The target is a small CPxCG-related zinc finger protein from Halobacteria.

Target sequence: MGKDKEPNEGTLPCMVCGTFQSYLNTAHMGTHDPEQPQSVPEYRDWVAEHSKLERTNPAIDSNQLLKPQLWRENEHLFEGWRSWR

Starting binder, a nanobody numbered sequentially along its chain: QVQLQESGGGLVQAGDSLRLSCAASGRTDSISAMGWFRQAPGKEREFVAGIYWRSGSTHYADFVKGRFTISRDNVKNTVYLQMNSLKPEDTAVYYCAAALRWSRRLGPEYFDYWGQGTQVTVSS

Predicted starting complex, target first:
């Protein structure tokens, strides 16, 4: 696993691996173990499965999940995500 | 702990349909995915179809080619495999399996609980 960026307003966590990223994209997903999400669509599926929200929920099916500011506005929907890993 | 019980196997003729069922009991709230596998004599167990529990996304092995459909009954905690246009090559013991952790790969090594299997025999 690569070196984490520090938590701050300019980063968000990948909820799969716990590392903080400037933006979640396919390049980051490709650093996961082979059985974990390897793409943004798979990440959205993974988050829906663990959060128990519908896959079509805008917090999952939009850029809200991938960008730091938007994630910060919606992070309460994913409370407890650290225990999903 | 999760217990899985398959049913619906039997002897049919080529071209027939058959519906397999798998009832899950125990701590089913922790299931992430369920799937069907099959094993013919002298062969390794192989993936047939899977469904992710929360998202409902379905996945099929290439050999299925649209002939089989996996589905779930949320009230009964049961998954089904509708098998249409059966061929003699589909003859195998079919196993229901459940996974507790999400995996993008649906090989047998990613499944934690298994049923005893149900025999499907397709005569020509």
């Amino acid at each position: 696993m690569g070196k984490d960026k520090e938590p701050n307003e300019g980063t968000l966590p990948c909820m799969v691996c716990g590392t903080f990223q400037s933006y979640l994209n396919t390049a980051h997903m490709g650093t996961h173990d082979p059985e974990q999400p390897q793409s943004v669509p798979e990440y959205r599926d993974w988050v829906a499965e663990h959060s128990k929200l519908e896959r079509t929920n805008p917090a999952i099916d939009s850029n809200q999940l991938l960008k730091p500011q938007l994630w910060r506005e919606n992070e309460h929907l994913f409370e407890g995500w650290r225990s999903w890993r | 702990q999760v217990q899985l019980q398959e049913s619906g196997g039997g002897l049919v003729q080529a071209g027939d349909s058959l519906r397999l069922s798998c009832a899950a009991s125990g701590r089913t709230d922790s299931i992430s995915a369920m799937g069907w596998f099959r094993q013919a004599p002298g062969k390794e167990r192989e993936f047939v179809a899977g469904i992710y529990w929360r998202s409902g996304s379905t996945h099929y092995a290439d050999f299925v080619k649209g002939r089989f459909t996996i589905s779930r009954d949320n009230v009964k905690n049961t998954v089904y495999l509708q098998m249409n246009s059966l061929k003699p090559e589909d003859t195998a013991v079919y196993y229901c399996a459940a996974a507790l952790r999400w995996s993008r790969r649906l090989g047998p090594e990613y499944f934690d609980y298994w049923g005893q299997g149900t025999q499907v025999t397709v005569s020509s």

Every structure here is a computed model of target and binder, and every binding outcome is a prediction drawn from such models, not a measurement.

In the first round, what alanine in place of the binder's Arg104 produces is essentially unaltered predicted binding. In this CDR3 position, arginine forms a salt bridge with the target's Glu42 and lies against its Pro34, Glu35 and Gln38. Alanine keeps only the contact with Glu35, including a hydrogen bond between the backbones, while the binder's Trp102 picks up contact with Glu42. The salt bridge therefore seems dispensable here. With nothing gained, the starting design remains the parent sequence, the best so far and the basis for the next round.

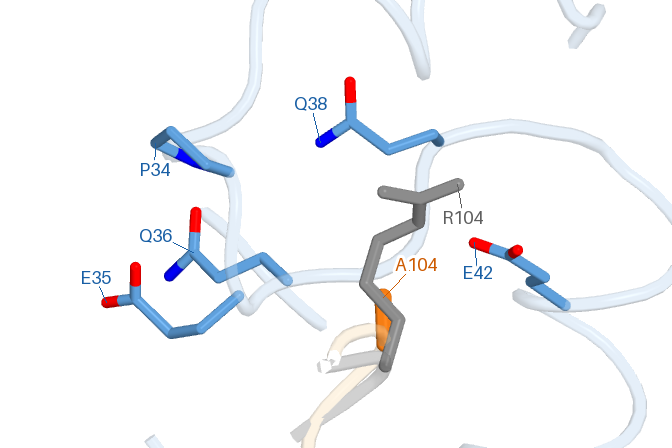
Alanine in place of Arg104 near the target's Glu35 and Glu42, with the old side chain gray, the new one orange and target residues blue. These views use one predicted model apiece and draw its polar contacts as dashes; a bond that most other predictions lack is treated as absent in the text.

With tyrosine in place of Trp53, arginine in place of Ser55, aspartate in place of Ser103 and valine in place of Arg104, the target is predicted to be engaged worse than by the parent sequence. The variant has no reliable modelled position on the target. Aspartate may be unwelcome near the target's acidic Glu35, but no single replacement can be blamed.

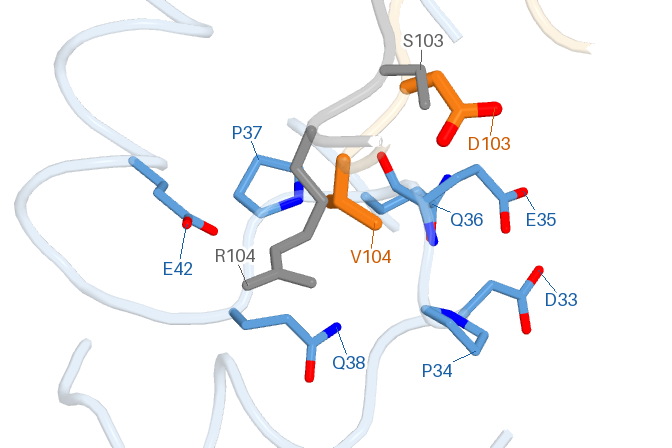
Valine in place of Arg104 and aspartate in place of Ser103, overlaid on the parent's pose near the target's Pro34, Glu35 and Glu42.

Asparagine in place of Ser55, in CDR2, makes predicted binding little different. The serine has a backbone hydrogen bond to the target's Glu49, whereas asparagine only brushes that residue and the nearby Asp45 and Ala48. A new hydrogen bond from the binder's Arg104 to the backbone of the target's Pro34 may offset the loss. The parent sequence stands.

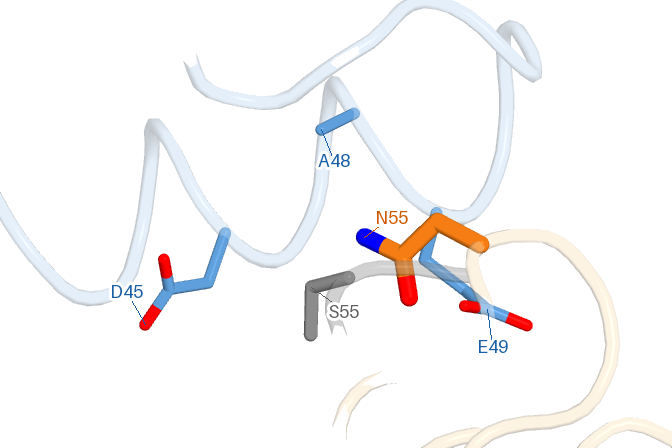
Asparagine in place of Ser55, beside the target's Asp45, Ala48 and Glu49.

When introduced together, proline in place of Tyr52, proline in place of Ser55, serine in place of Arg104 and lysine in place of Arg105 impair predicted binding. No dependable complex emerges. Proline restricts the backbone and has no amide hydrogen to donate, so it could disturb CDR2 where it meets the target's Glu49, though the CDR3 replacements may matter as much.

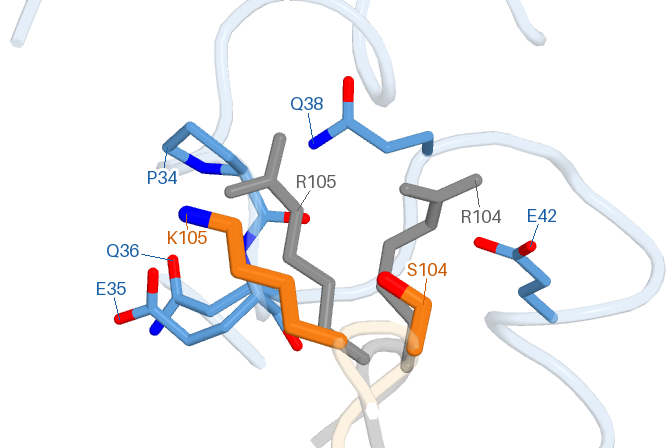
Serine in place of Arg104 and lysine in place of Arg105, overlaid on the parent's pose near the target's Pro34, Glu35 and Glu42.

Benchmarked against the parent sequence, the variant with glutamine in place of Arg104 ranks lower for predicted binding. Glutamine is long and polar but uncharged, and its placement on the target is uncertain. Losing the salt bridge to the target's Glu42 cannot be the whole explanation, since alanine loses it too.

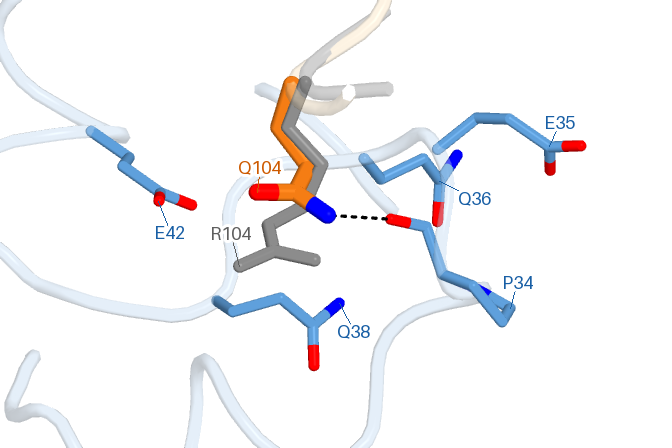
Glutamine in place of Arg104, near the target's Glu35, Gln38 and Glu42.

What phenylalanine in place of Arg104 produces is weaker predicted binding. A rigid, nonpolar ring may sit poorly among the target's Glu35, Gln38 and Glu42, where the flexible arginine lies. Without a trustworthy model of the complex, that remains a guess.

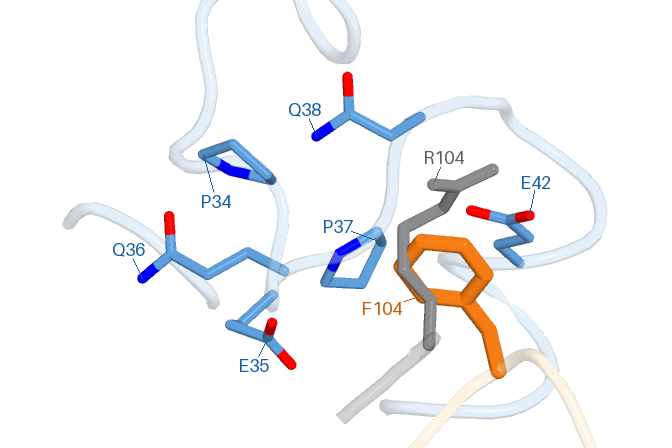
Phenylalanine in place of Arg104, near the target's Pro34, Glu35, Gln38 and Glu42.

With arginine in place of Tyr52, lysine in place of Arg54, leucine in place of Ser103 and arginine in place of Tyr110, the target is predicted to be engaged about as well as by the parent sequence. The binder's Arg110 forms a salt bridge with the target's Glu35, Arg52 just reaches the target's Asp45, and Leu103 makes no lasting contact. Lys54 still rests against the target's Glu49, but the backbone hydrogen bonds to that residue from binder positions 54 and 55 disappear. Gains and losses may cancel, and the set is not kept.

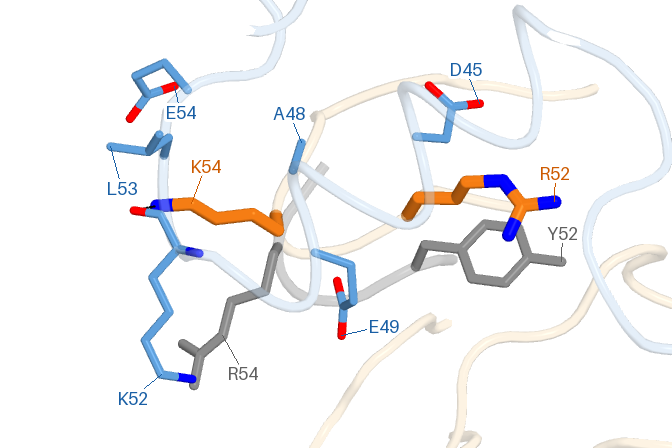
Lysine in place of Arg54 and arginine in place of Tyr52, near the target's Asp45, Glu49 and Lys52.

Phenylalanine in place of Trp102 makes predicted binding weaker. This CDR3 tryptophan spans the target's loop residues Gln36 and Pro37 and its helical Trp46, Glu49 and His50. With phenylalanine, the binder cannot be placed with any certainty. The smaller ring probably covers too little of this site, so aromatic character alone seems insufficient.

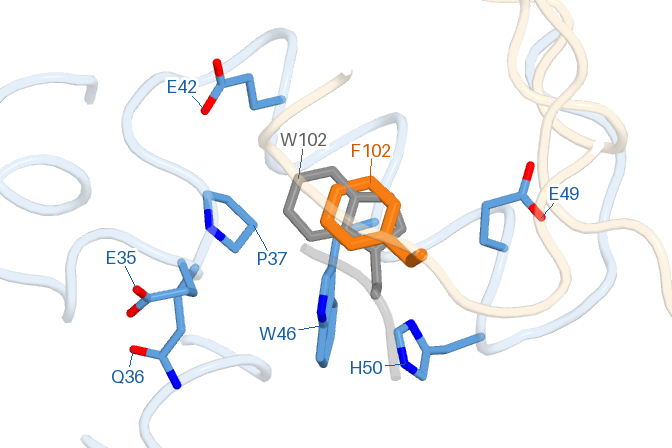
Phenylalanine in place of Trp102, among the target's Pro37, Trp46, Glu49 and His50.

When introduced into this binder, aspartate in place of Arg104 impairs predicted binding. The model settles on no convincing arrangement. Repulsion is plausible, because a negative charge replaces a positive one near the target's Glu35 and Glu42, although neutral residues also fare poorly here.

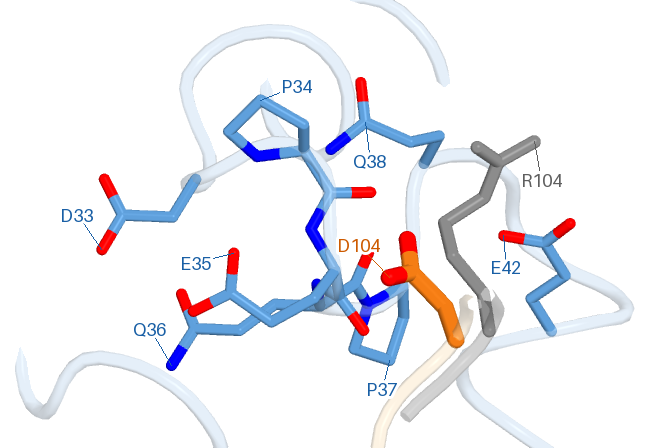
Aspartate in place of Arg104, overlaid on the parent's pose near the target's Glu35 and Glu42.

Benchmarked against the parent sequence, the variant with threonine in place of Arg104 ranks lower for predicted binding. Its docking is again unresolved. Threonine branches close to the backbone and might disturb the hydrogen bond to the target's Glu35, but the contacts do not explain why alanine is tolerated when such varied side chains are not. The starting design is still the parent.

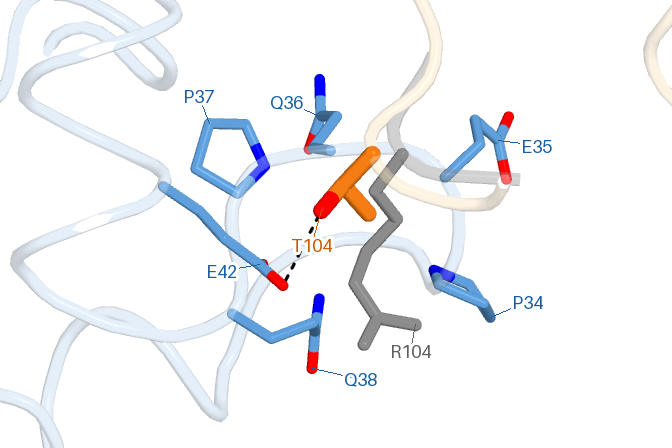
Threonine in place of Arg104, near the target's Pro34, Glu35 and Glu42.

What asparagine in place of Arg54 produces is tighter predicted binding. In CDR2, the arginine holds a positive charge close to the target's Lys52. Asparagine removes that repulsion, preserves the backbone hydrogen bond to the target's Glu49 and adds a side-chain hydrogen bond to it. The binder's Ser55 also settles against the target's Ala48 and bonds, backbone to backbone, with the target's Arg55. A short, neutral amide appears to suit a spot flanked by opposite charges, and this variant becomes the parent sequence.

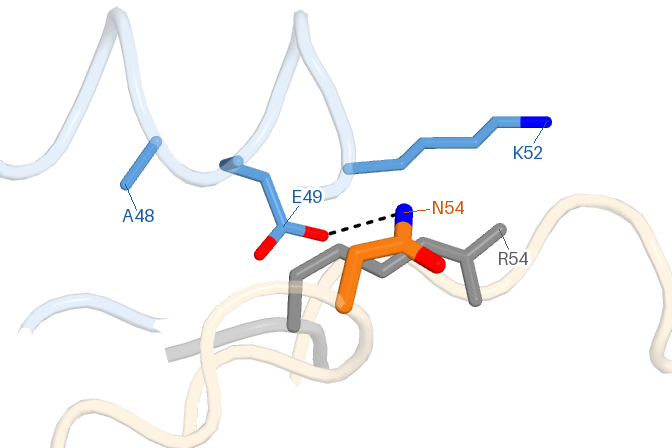
Asparagine in place of Arg54, beside the target's Ala48, Glu49 and Lys52.

With histidine in place of Ser32, the target is predicted to be engaged better than by the parent sequence. Serine, in CDR1, hardly reaches the target's Glu49. Histidine hydrogen-bonds to it and lies against both it and the target's His50, so the benefit probably comes from added reach with a suitable donor. The binder's Trp53 gains a backbone hydrogen bond to Glu49, while its Ser55 trades a hydrogen bond with Glu49 for one with the target's Asp45. His32 is carried forward.

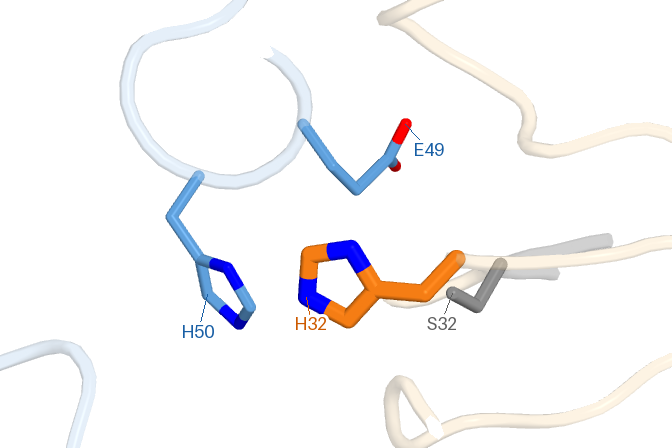
Histidine in place of Ser32, beside the target's Glu49 and His50.

Together, serine in place of His32, methionine in place of Ala33, isoleucine in place of Asn54 and threonine in place of Ser103 make predicted binding far weaker. The side-chain hydrogen bonds from binder positions 32 and 54 to the target's Glu49 both vanish, and neither Met33 nor Thr103 holds a contact. Ile54 spreads across the target's Ala48, Glu49, Lys52 and Leu53, and the binder's Arg105 gains a salt bridge with the target's Glu35. These gains apparently cannot make up for the lost bonds, though the round isolates no cause.

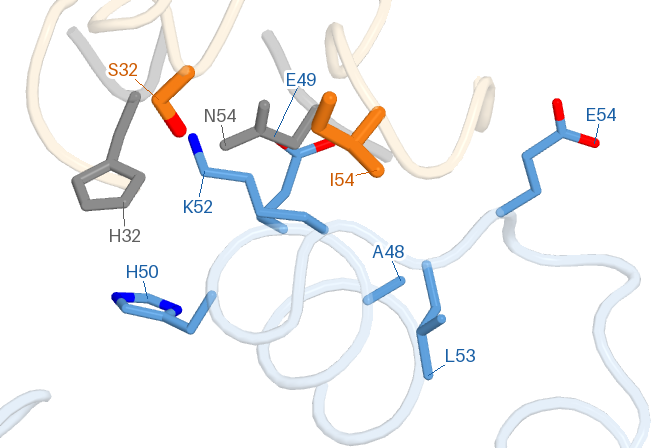
Isoleucine in place of Asn54 and serine in place of His32, near the target's Glu49, His50, Lys52 and Leu53.

When introduced together, arginine in place of Tyr52, lysine in place of Trp53, threonine in place of Ser103 and phenylalanine in place of Tyr110 improve predicted binding. The binder's Arg52 forms a salt bridge with the target's Asp45, which tyrosine only skims, while Lys53 gives up a backbone hydrogen bond to the target's Glu49. Thr103 comes to rest against the target's Glu35, and Phe110 retains its contact there. Elsewhere, the binder's framework Arg72 pairs with the target's Glu54, and its Trp102 hydrogen-bonds to Asp45.

Better charge matching is a reasonable inference, but Arg52 and Thr103 have each appeared in sets that brought no gain, and no replacement earns the credit alone. All four enter the parent sequence.

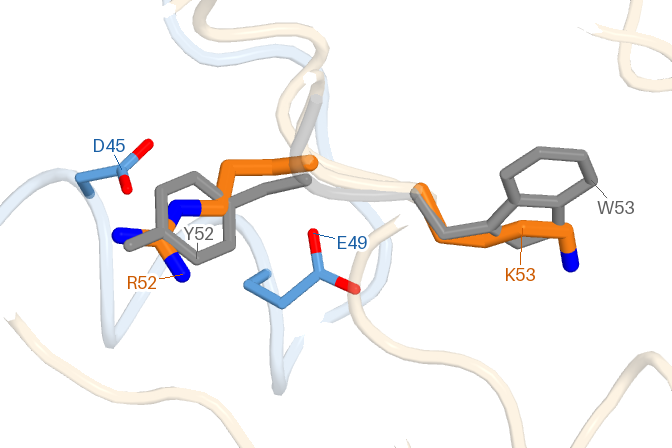
Arginine in place of Tyr52 and lysine in place of Trp53, near the target's Asp45 and Glu49.

Benchmarked against the parent sequence, the variant with tyrosine in place of His32 ranks lower for predicted binding. Tyrosine lies against the target's Glu49 and His50 but lacks histidine's hydrogen bond to Glu49. As with serine, its hydroxyl does not supply that bond, which suggests that the donor must sit at a suitable distance and angle. His32 stays.

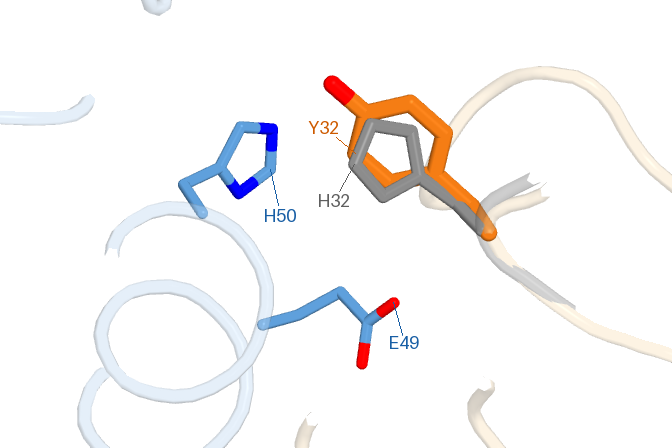
Tyrosine in place of His32, beside the target's Glu49 and His50.

What alanine in place of Ser55 produces is much the same predicted binding. The hydrogen bond to the target's Asp45 goes with the hydroxyl, but alanine preserves the backbone bonds to the target's Glu49 and Arg55 and still fits against its Ala48. As with asparagine earlier, the serine hydroxyl appears expendable. The parent keeps Ser55.

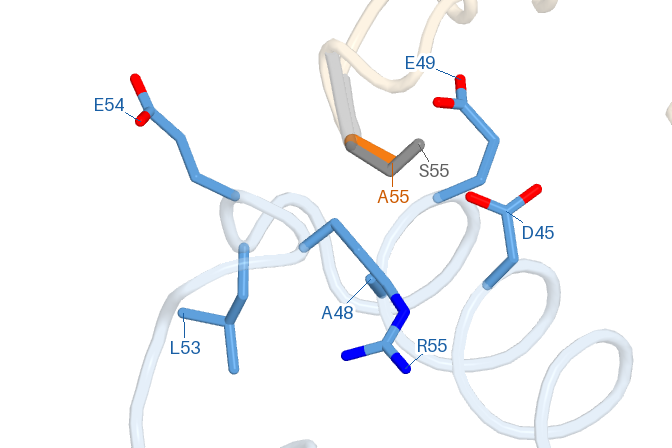
Alanine in place of Ser55, near the target's Asp45, Ala48, Glu49 and Arg55.

With isoleucine in place of Asn54, now on its own, the target is predicted to be engaged far worse than by the parent sequence. Isoleucine retains the backbone hydrogen bond to the target's Glu49 and reaches its Leu53, but cannot reproduce the amide's bonds to the side chain and backbone of Glu49. The binder's His32 also loses its bond to Glu49, although Ser55 gains one. Extra hydrophobic contact seems a poor exchange for this polar network.

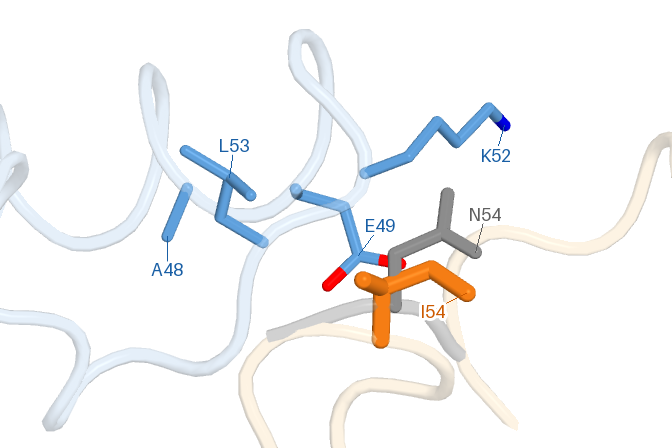
Isoleucine in place of Asn54, near the target's Glu49, Lys52 and Leu53.

Arginine in place of Asn54, a return to the starting residue, makes predicted binding far weaker. Arginine still touches the target's Glu49 and Lys52, but of asparagine's hydrogen bonds it keeps only the one from its backbone. The binder's His32 again loses its bond to Glu49, and its Ser55 loses close contact with the target's Ala48. Since charged arginine and nonpolar isoleucine both fare so poorly, asparagine probably helps by organizing its neighbours around Glu49, beyond simply avoiding repulsion.

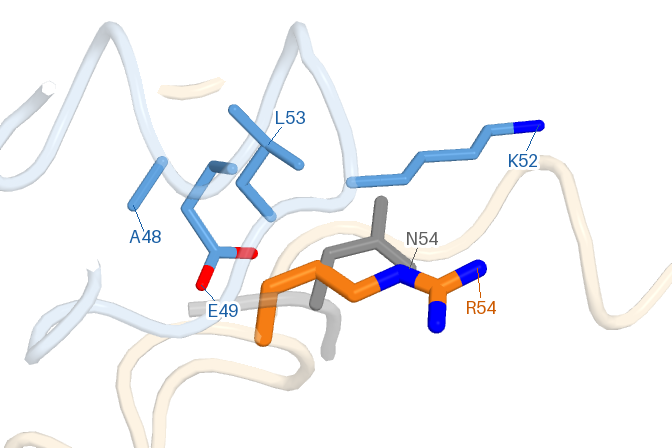
Arginine in place of Asn54, near the target's Ala48, Glu49 and Lys52.

The best design overall is the parent sequence that carries His32, Arg52, Lys53, Asn54, Thr103 and Phe110. Its predicted binding is far better than that of the starting design, and its interface is modelled with confidence.

Final sequence: QVQLQESGGGLVQAGDSLRLSCAASGRTDSIHAMGWFRQAPGKEREFVAGIRKNSGSTHYADFVKGRFTISRDNVKNTVYLQMNSLKPEDTAVYYCAAALRWTRRLGPEFFDYWGQGTQVTVSS

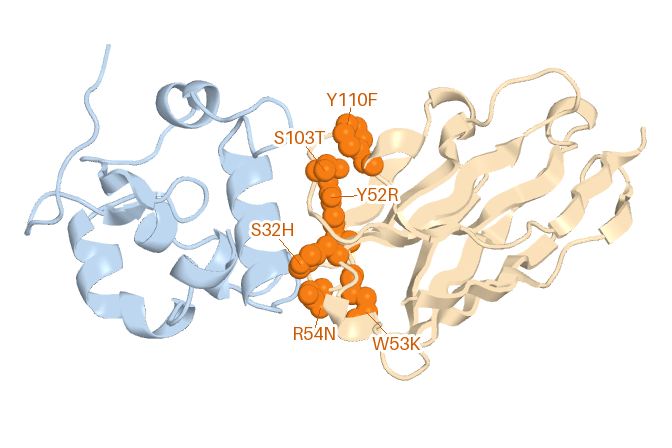
The whole final complex, with the target pale blue, the binder pale orange and side chains that differ from the start as orange spheres.

Against this target, the predictions favor well-placed hydrogen-bonding side chains around its helical Glu49, namely histidine at binder position 32 and asparagine at 54. They also favor tryptophan at 102, spanning the target's Pro37, Trp46 and His50. Binder position 55 works largely through its backbone and accepts serine or alanine. The best design meets the target's acidic residues with arginines, pairing 52 with Asp45, 72 with Glu54, 104 with Glu42 and 105 with Glu35, although none of these salt bridges is shown to be essential alone.

The predictions argue against serine or tyrosine at binder position 32, isoleucine or arginine at 54, and phenylalanine at 102. At 104 they favor keeping arginine, tolerate alanine, and disfavor glutamine, phenylalanine, aspartate and threonine. Above all, they favor preserving the hydrogen bonds around the target's Glu49 over adding bulk or charge beside it.